Client: A histidine sits on the target strand that my minibinder pairs with, and binder side chains gather around it. The target is a ubiquitin-like protease family profile domain-containing protein from Phaseolus angularis.

Target sequence: MSQKETYTLCHTLMDSMHWQLMVIISKACKIIWFCSLHRKMKNDLRTMLQGVIGKSRGQLVQILYPKCNQQLDSWKCGFYVMCWIKTIIRAVITDDWNERFKSTSPIPEDTIRQIRQEWTAYLLQRWS

Starting binder: EPHINAVTEGKDGNWYMFIFSLKSGEYSLMRFNPKTKKVTIRPISKDEFKKLLAKYGLDAEIFVVLLDKMYKKLNQ

Modelled complex:
């Protein structure tokens, strides 16, 4: 059985000491952008992605901004990214991004505590 | 230190993170076992990075090209 109709490439991108999540679906020329401070992708990055992804398909890259959890502090962004990655991988999301991500409420502290426990070594490496 | 990561879950239930440092240009592979909470991180070559990305169904060629462009932009 053939598989992987969708390439899901999850990235954490650090810009001004803030982590964002970019899901690249190159075959669909689509990028899903998550930011816990609700910032949009900068034009420089958009131009670079268009040159890399859109050139081979002759298409404009579509960028989606699902409504996602909004952090109220300045230091939890990495945990938000990890929570979203976990959700995306477990749900095998293909084309219902805006239906899967509709809450802007902060991620519950219990959920943050769990993800912190799961990824402590990695996060400490990134922040040390 | 800025990094770019690609993450996937293997069939073995472990999480694999493909890490590229935008400062050093180094490639690493992290493995996380969510049941035991054990983490291993090891440096790998660019060629191994591409092979492993392809093994797990990720678009290795596009990802590496993107990483190279971002690295050069940050270090020009």
């Amino acid at each position: 059985m053939s598989q992987k109709e969708t390439y899901t490439l999850c990235h954490t991108l650090m810009d001004s000491m803030h982590w964002q999540l970019m899901v690249i679906i190159s075959k669909a020329c689509k990028i899903i952008w998550f930011c816990s401070l609700h910032r949009k992708m900068k034009n420089d990055l958009r131009t670079m992605l268009q040159g890399v992804i859109g050139k081979s398909r002759g298409q404009l890259v579509q960028i989606l901004y699902p409504k996602c959890n909004q952090q109220l502090d300045s230091w939890k962004c990495g945990f938000y990214v990890m929570c979203w990655i976990k959700t995306i991988i477990r749900a095998v999301i293909t084309d219902d991004w805006n239906e899967r991500f509709k809450s802007t409420s902060p991620i519950p502290e219990d959920t943050i505590r769990q993800i912190r426990q799961e990824w402590t070594a990695y996060l400490l490496q990134r922040w040390s | 230190e800025p990094h770019i990561n690609a993450v996937t879950e293997g069939k073995d239930g472990n999480w694999y993170m493909f890490i590229f440092s935008l400062k050093s240009g180094e490639y690493s592979l992290m493995r996380f076992n969510p049941k035991t909470k054990k983490v291993t991180i090891r440096p790998i070559s660019k060629d191994e990075f591409k092979k492993l990305l392809a093994k797990y169904g990720l678009d290795a060629e596009i990802f590496v090209v993107l990483l190279d462009k971002m690295y050069k932009k940050l270090n020009q």

Consultant: That histidine is target H11. All structures and outcomes here are computed, by comparing modelled interfaces, and none is measured. Each variant is judged against the reference, meaning the best design so far.

Client: What does F63V do in the binder's second helix?

Consultant: Predicted binding is weaker. The phenylalanine rests against target L9 and H11, whereas the valine variant has no reliable placement. A short, branched side chain probably cannot cover that patch.

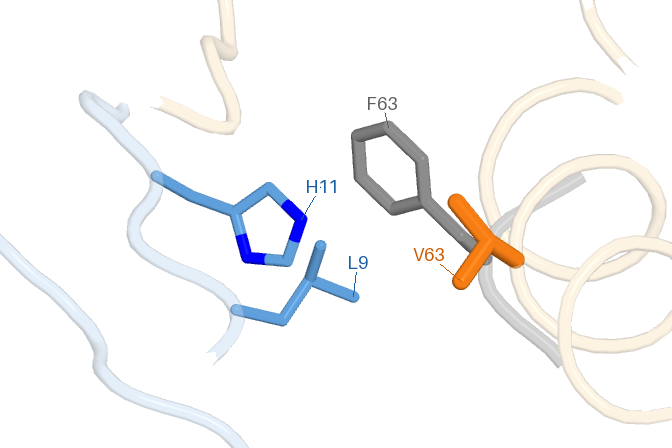
F63V beside target L9 and H11, with the old side chain gray, the new one orange and target residues blue. In every panel, a dashed line is a polar contact in that particular model; the text counts only contacts that most of the models share.

Client: And L58I, in the loop before that helix?

Consultant: Predicted binding is about the same. The side chain trades target L9 for neighbouring T8, and binder H3 gains a backbone hydrogen bond to target L13, with no net benefit. Leucine stays.

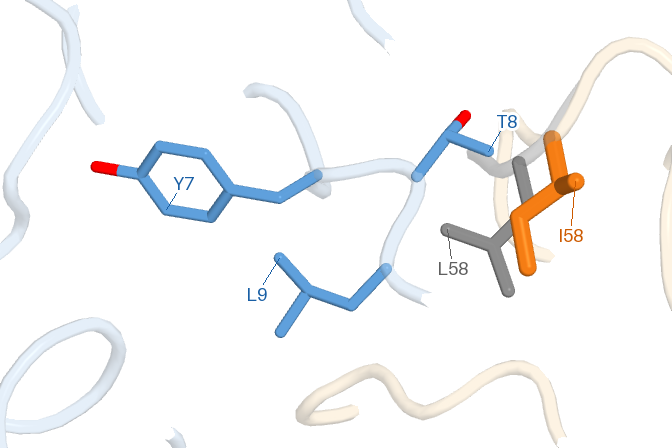
L58I with target Y7, T8 and L9.

Client: What about F63H?

Consultant: It makes predicted binding much weaker, and no dependable pose emerges. Histidine keeps a ring, but a smaller, more polar one, which may replace phenylalanine poorly against target L9 and H11.

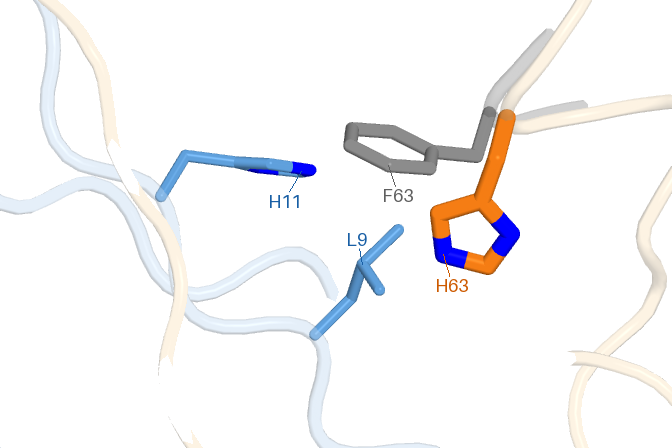
F63H near target L9 and H11.

Client: How does I19R fare, on the second strand?

Consultant: Predicted binding is stronger, so this becomes the reference. Isoleucine lies against target Y122 and R126, while arginine only grazes Q125. The benefit may be indirect, since the binder's first strand gains hydrogen bonds to target H11 and T12.

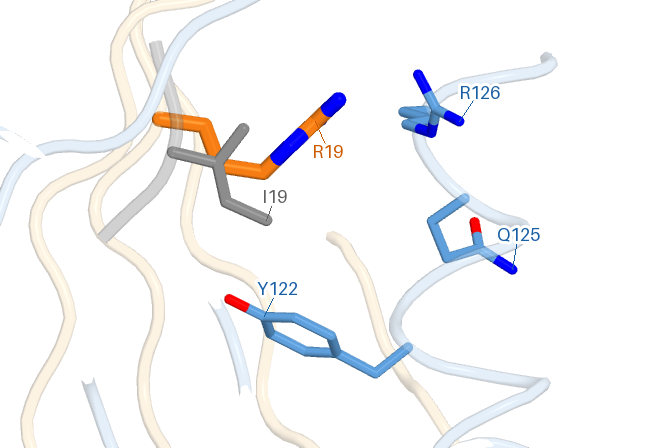
I19R with target Y122, Q125 and R126.

Client: What happens with A6P in the first strand?

Consultant: Predicted binding hardly changes, and alanine stays. Alanine skims target T8 and L9; proline meets H11 in a shifted pose. New packing elsewhere may offset the hydrogen bonds that binder N5 loses to target H11.

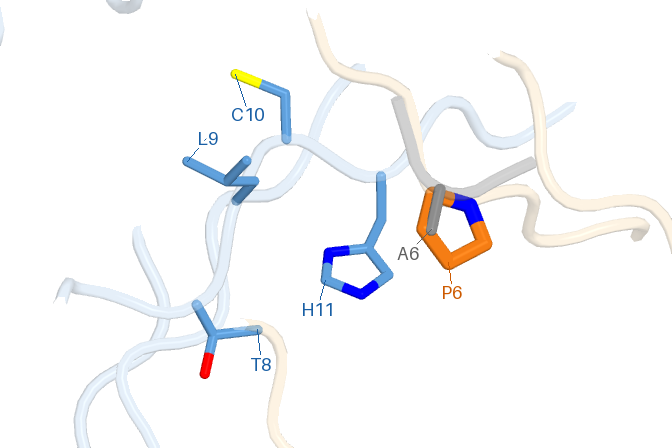
A6P alongside target T8, L9, C10 and H11.

Client: And F63W?

Consultant: This variant is predicted to bind more weakly. Phenylalanine contacts target C10 in the current reference, while tryptophan hydrogen-bonds to target T8. The binder's first strand loses hydrogen bonds, suggesting that the bulkier ring disturbs strand pairing.

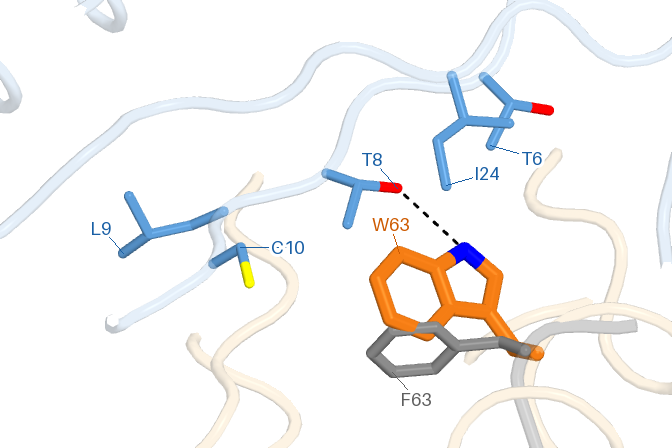
F63W among target T8, L9, C10 and I24.

Client: What does E9H do on the first strand?

Consultant: It leaves predicted binding essentially level, so glutamate stays. Histidine keeps the contact with target I89 but gives up the salt bridge to R90, which therefore seems dispensable here.

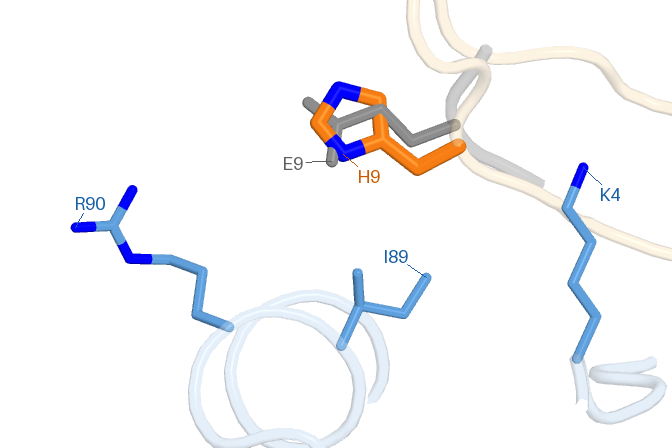
E9H with target K4, I89 and R90.

Client: How about P2V, near the binder's N terminus?

Consultant: Predicted binding is far weaker, with no trustworthy pose. Proline only brushes target L13, so its contacts do not explain the result.

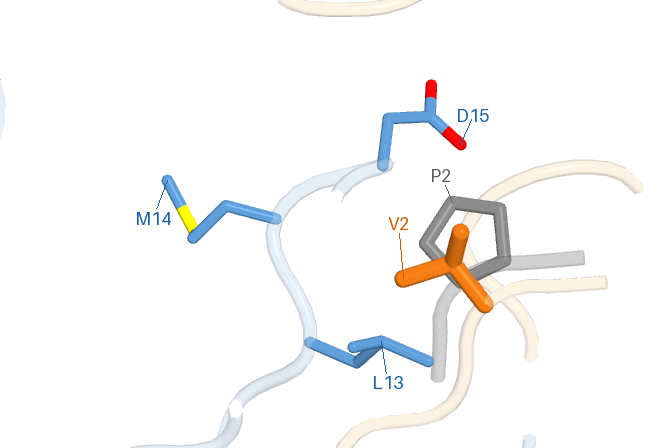
P2V near target L13, M14 and D15.

Client: And N5E, in the first strand?

Consultant: There is no clear change in predicted binding, and it is not kept. Glutamate preserves asparagine's backbone pairing with target H11, adding a hydrogen bond to Y122 and a salt bridge to R126. Binder H3 loses its bond to target T12, possibly cancelling the gain.

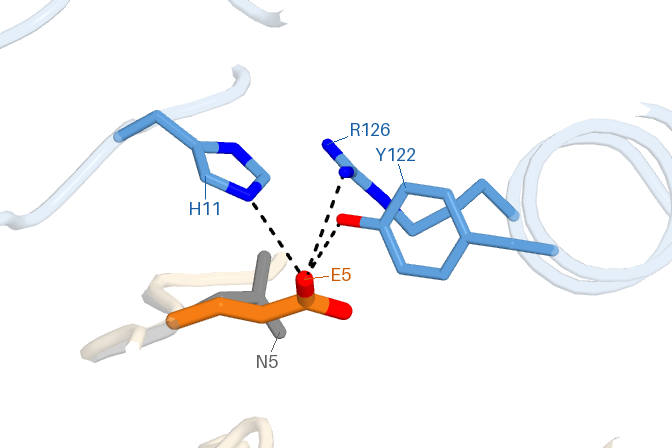
N5E with target H11, Y122 and R126.

Client: What comes of I41V+F63Y, in the fourth strand and second helix?

Consultant: Predicted binding is stronger, and both substitutions enter the reference. Valine largely withdraws from target Q125. Tyrosine leaves target C10 for H11 and I24, hydrogen-bonding to H11. The pose shifts, and binder H3 pairs with the backbone of target M14. A phenylalanine-sized ring with a hydroxyl plausibly suits this partly polar patch, but neither substitution is tested alone.

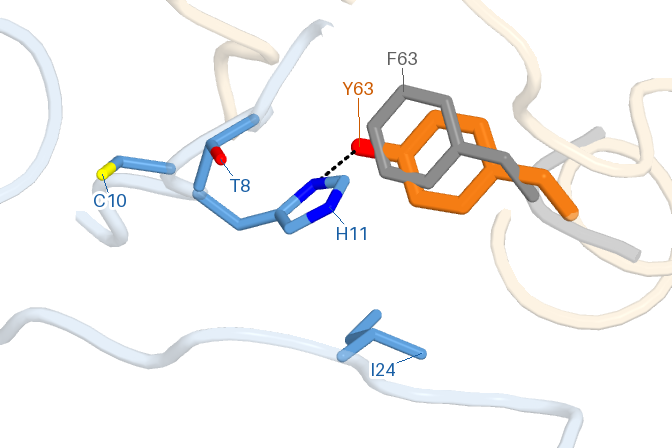
F63Y among target T8, C10, H11 and I24.

Client: What about N5S?

Consultant: Serine gives stronger predicted binding and is carried forward. Backbone pairing with target T12 persists, while the other hydrogen bond moves from T12 to W127. Binder R19 also gains bonds to the backbone of target W127 and S128. The smaller side chain may let the target's C terminus settle against the binder.

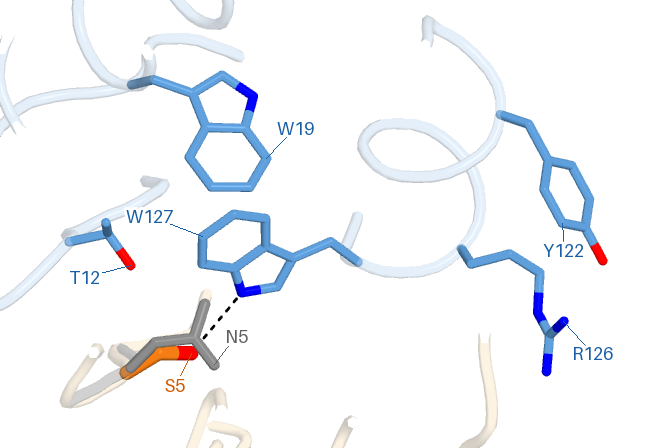
N5S with target T12, W19, R126 and W127.

Client: And V39K+Y56E, in the fourth strand and first helix?

Consultant: Together they weaken predicted binding. Valine sits against target Y122, L123 and R126, and tyrosine against target Y7 and L9; their charged replacements scarcely reach the target. Binder H3 also loses the target's C terminus. Lost packing at either position could be responsible.

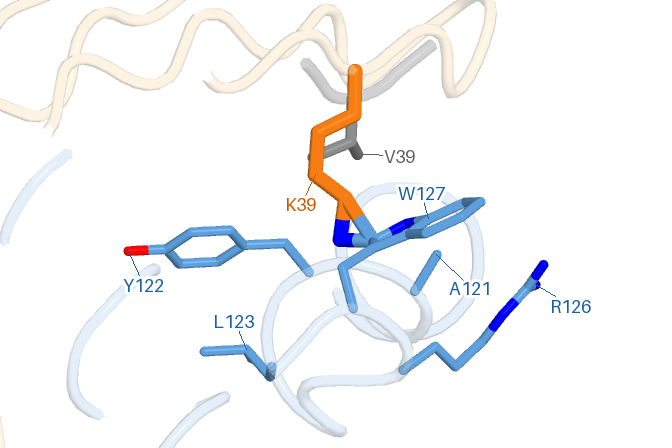
V39K near target A121, Y122, L123 and R126.

Client: How does V7G+K11M fare, in the first strand and following loop?

Consultant: Binding is predicted to be much weaker, and the binder's position becomes uncertain. Valine pairs with target C10 and touches I85 and W127, while lysine forms a salt bridge with target E5. Glycine removes packing and may loosen the strand, and methionine removes the charge. Their effects cannot be separated.

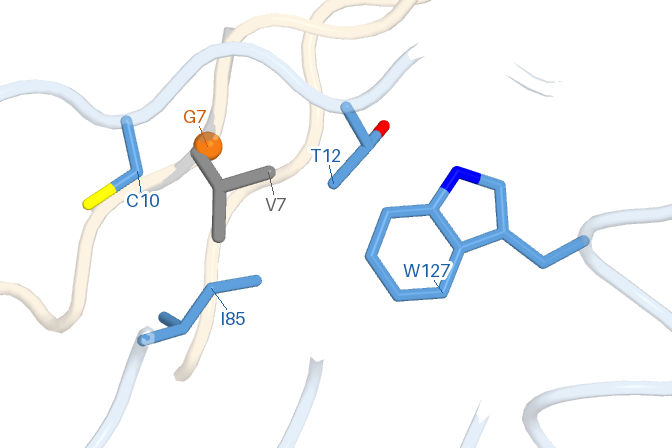
V7G with target C10, T12, I85 and W127.

Client: What about I62E+M70L, both in the second helix?

Consultant: Predicted binding is weaker. In the reference, isoleucine skirts target V52, I53 and S56, and methionine lies on L45 and M48. The variant docks differently, with glutamate against target W119 and leucine against I88 and I89. Either the new charge or the changed shape might disfavor the original, largely nonpolar seat.

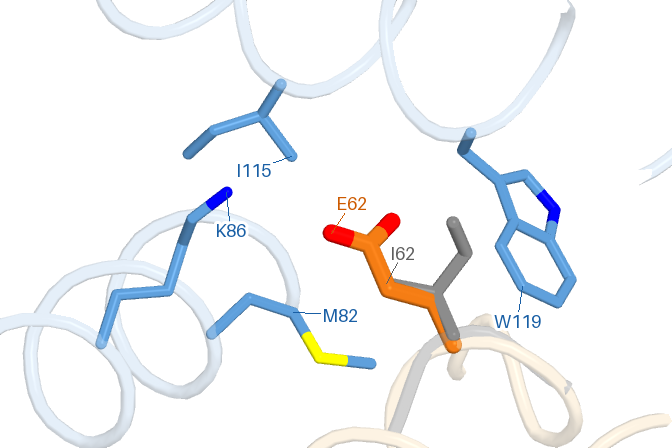
I62E with target M82, K86, I115 and W119.

Client: And Y56Q+K69W, one in each helix?

Consultant: The pair gives far weaker predicted binding, without a credible pose. It removes the ring that covers target Y7 and L9, and puts a rigid, bulky group where lysine lies along target M48 and V52. Either could be costly.

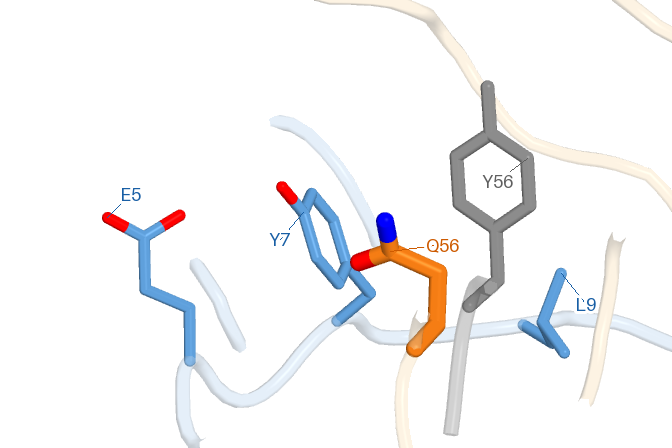
Y56Q near target E5, Y7 and L9.

Client: What does L66M do in the second helix?

Consultant: It weakens predicted binding. Leucine nestles among target M48, L49 and V52, whereas methionine meets M82, I85, I115 and W119 in a shifted pose. Both are hydrophobic, so leucine's branched shape probably matters.

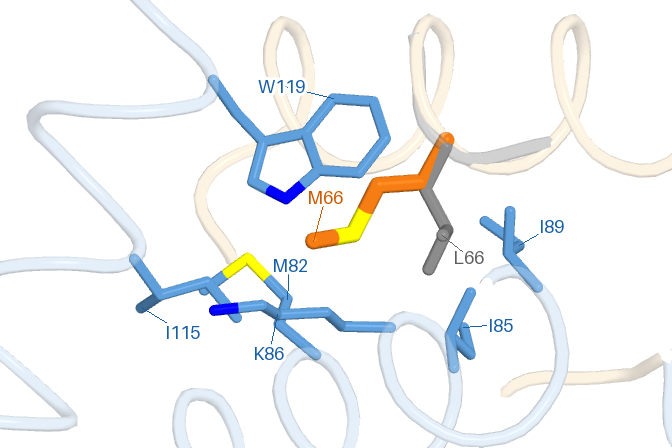
L66M with target M82, I85, I115 and W119.

Client: How about T8S+K69W, in the first strand and second helix?

Consultant: Predicted binding is much weaker, and no placement is convincing. Serine lacks the methyl group of threonine, which contacts target L9, and tryptophan again replaces the lysine against target M48 and V52. Its presence in both poor pairs makes K69W suspect, though no variant isolates it.

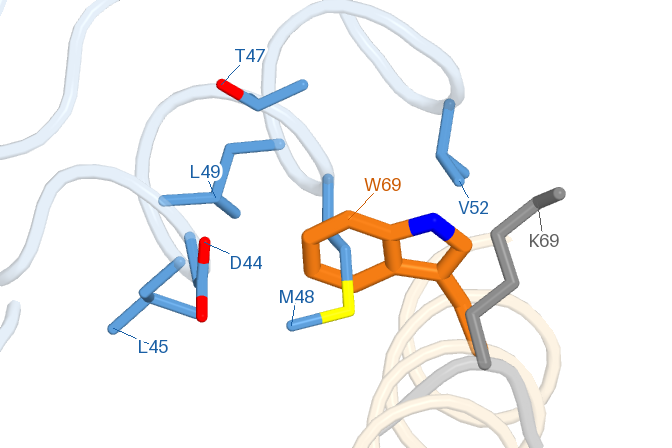
K69W near target D44, M48, L49 and V52.

Client: And V41E, on the fourth strand?

Consultant: Predicted binding comes out weaker. Valine hardly reaches target R126, and glutamate forms a salt bridge with it. However, that arginine now lies close to binder R19, a like charge, and binder H3 loses target W127 and S128. Those costs appear to outweigh the bridge.

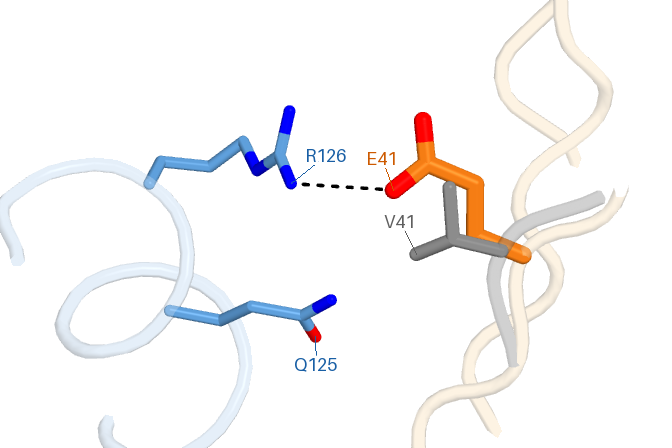
V41E with target Q125 and R126.

Client: Which design is best overall?

Consultant: The one carrying N5S+I19R+I41V+F63Y. Its predicted binding is far stronger than the starting binder's, and its interface is modelled with confidence.

Its sequence is: EPHISAVTEGKDGNWYMFRFSLKSGEYSLMRFNPKTKKVTVRPISKDEFKKLLAKYGLDAEIYVVLLDKMYKKLNQ

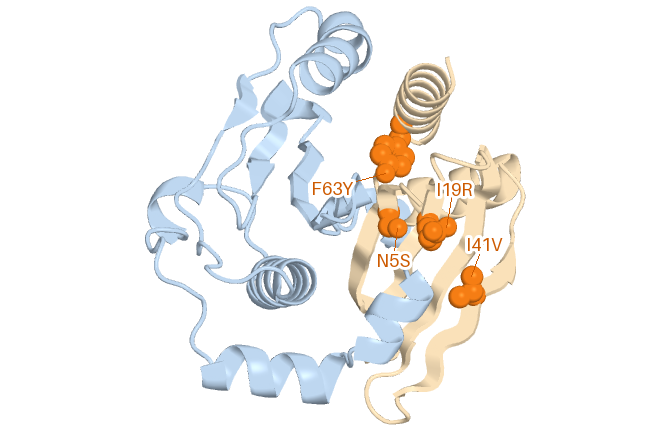
The whole final complex, with the target pale blue, the binder pale orange and side chains that differ from the start as orange spheres.

Client: So what does this target want from a binder?

Consultant: The predictions favor a strand whose H3, S5 and V7 pair with the backbone of target M14, T12 and C10. A small polar residue at binder position 5 and arginine at 19 suit the target's C terminus around W127. At binder position 63 they favor phenylalanine over valine, histidine or tryptophan, and tyrosine does better still, at least alongside V41.

They also favor nonpolar packing on either side: binder L66, M70 and the long chain of K69 on the target helix bearing M48 and V52, binder Y56 on target Y7 and L9, and binder V39 on target Y122 and L123. Much of that evidence comes from paired substitutions. The predictions argue for keeping binder P2, and against putting new charges into those packed positions or adding a salt bridge at the expense of neighbouring contacts.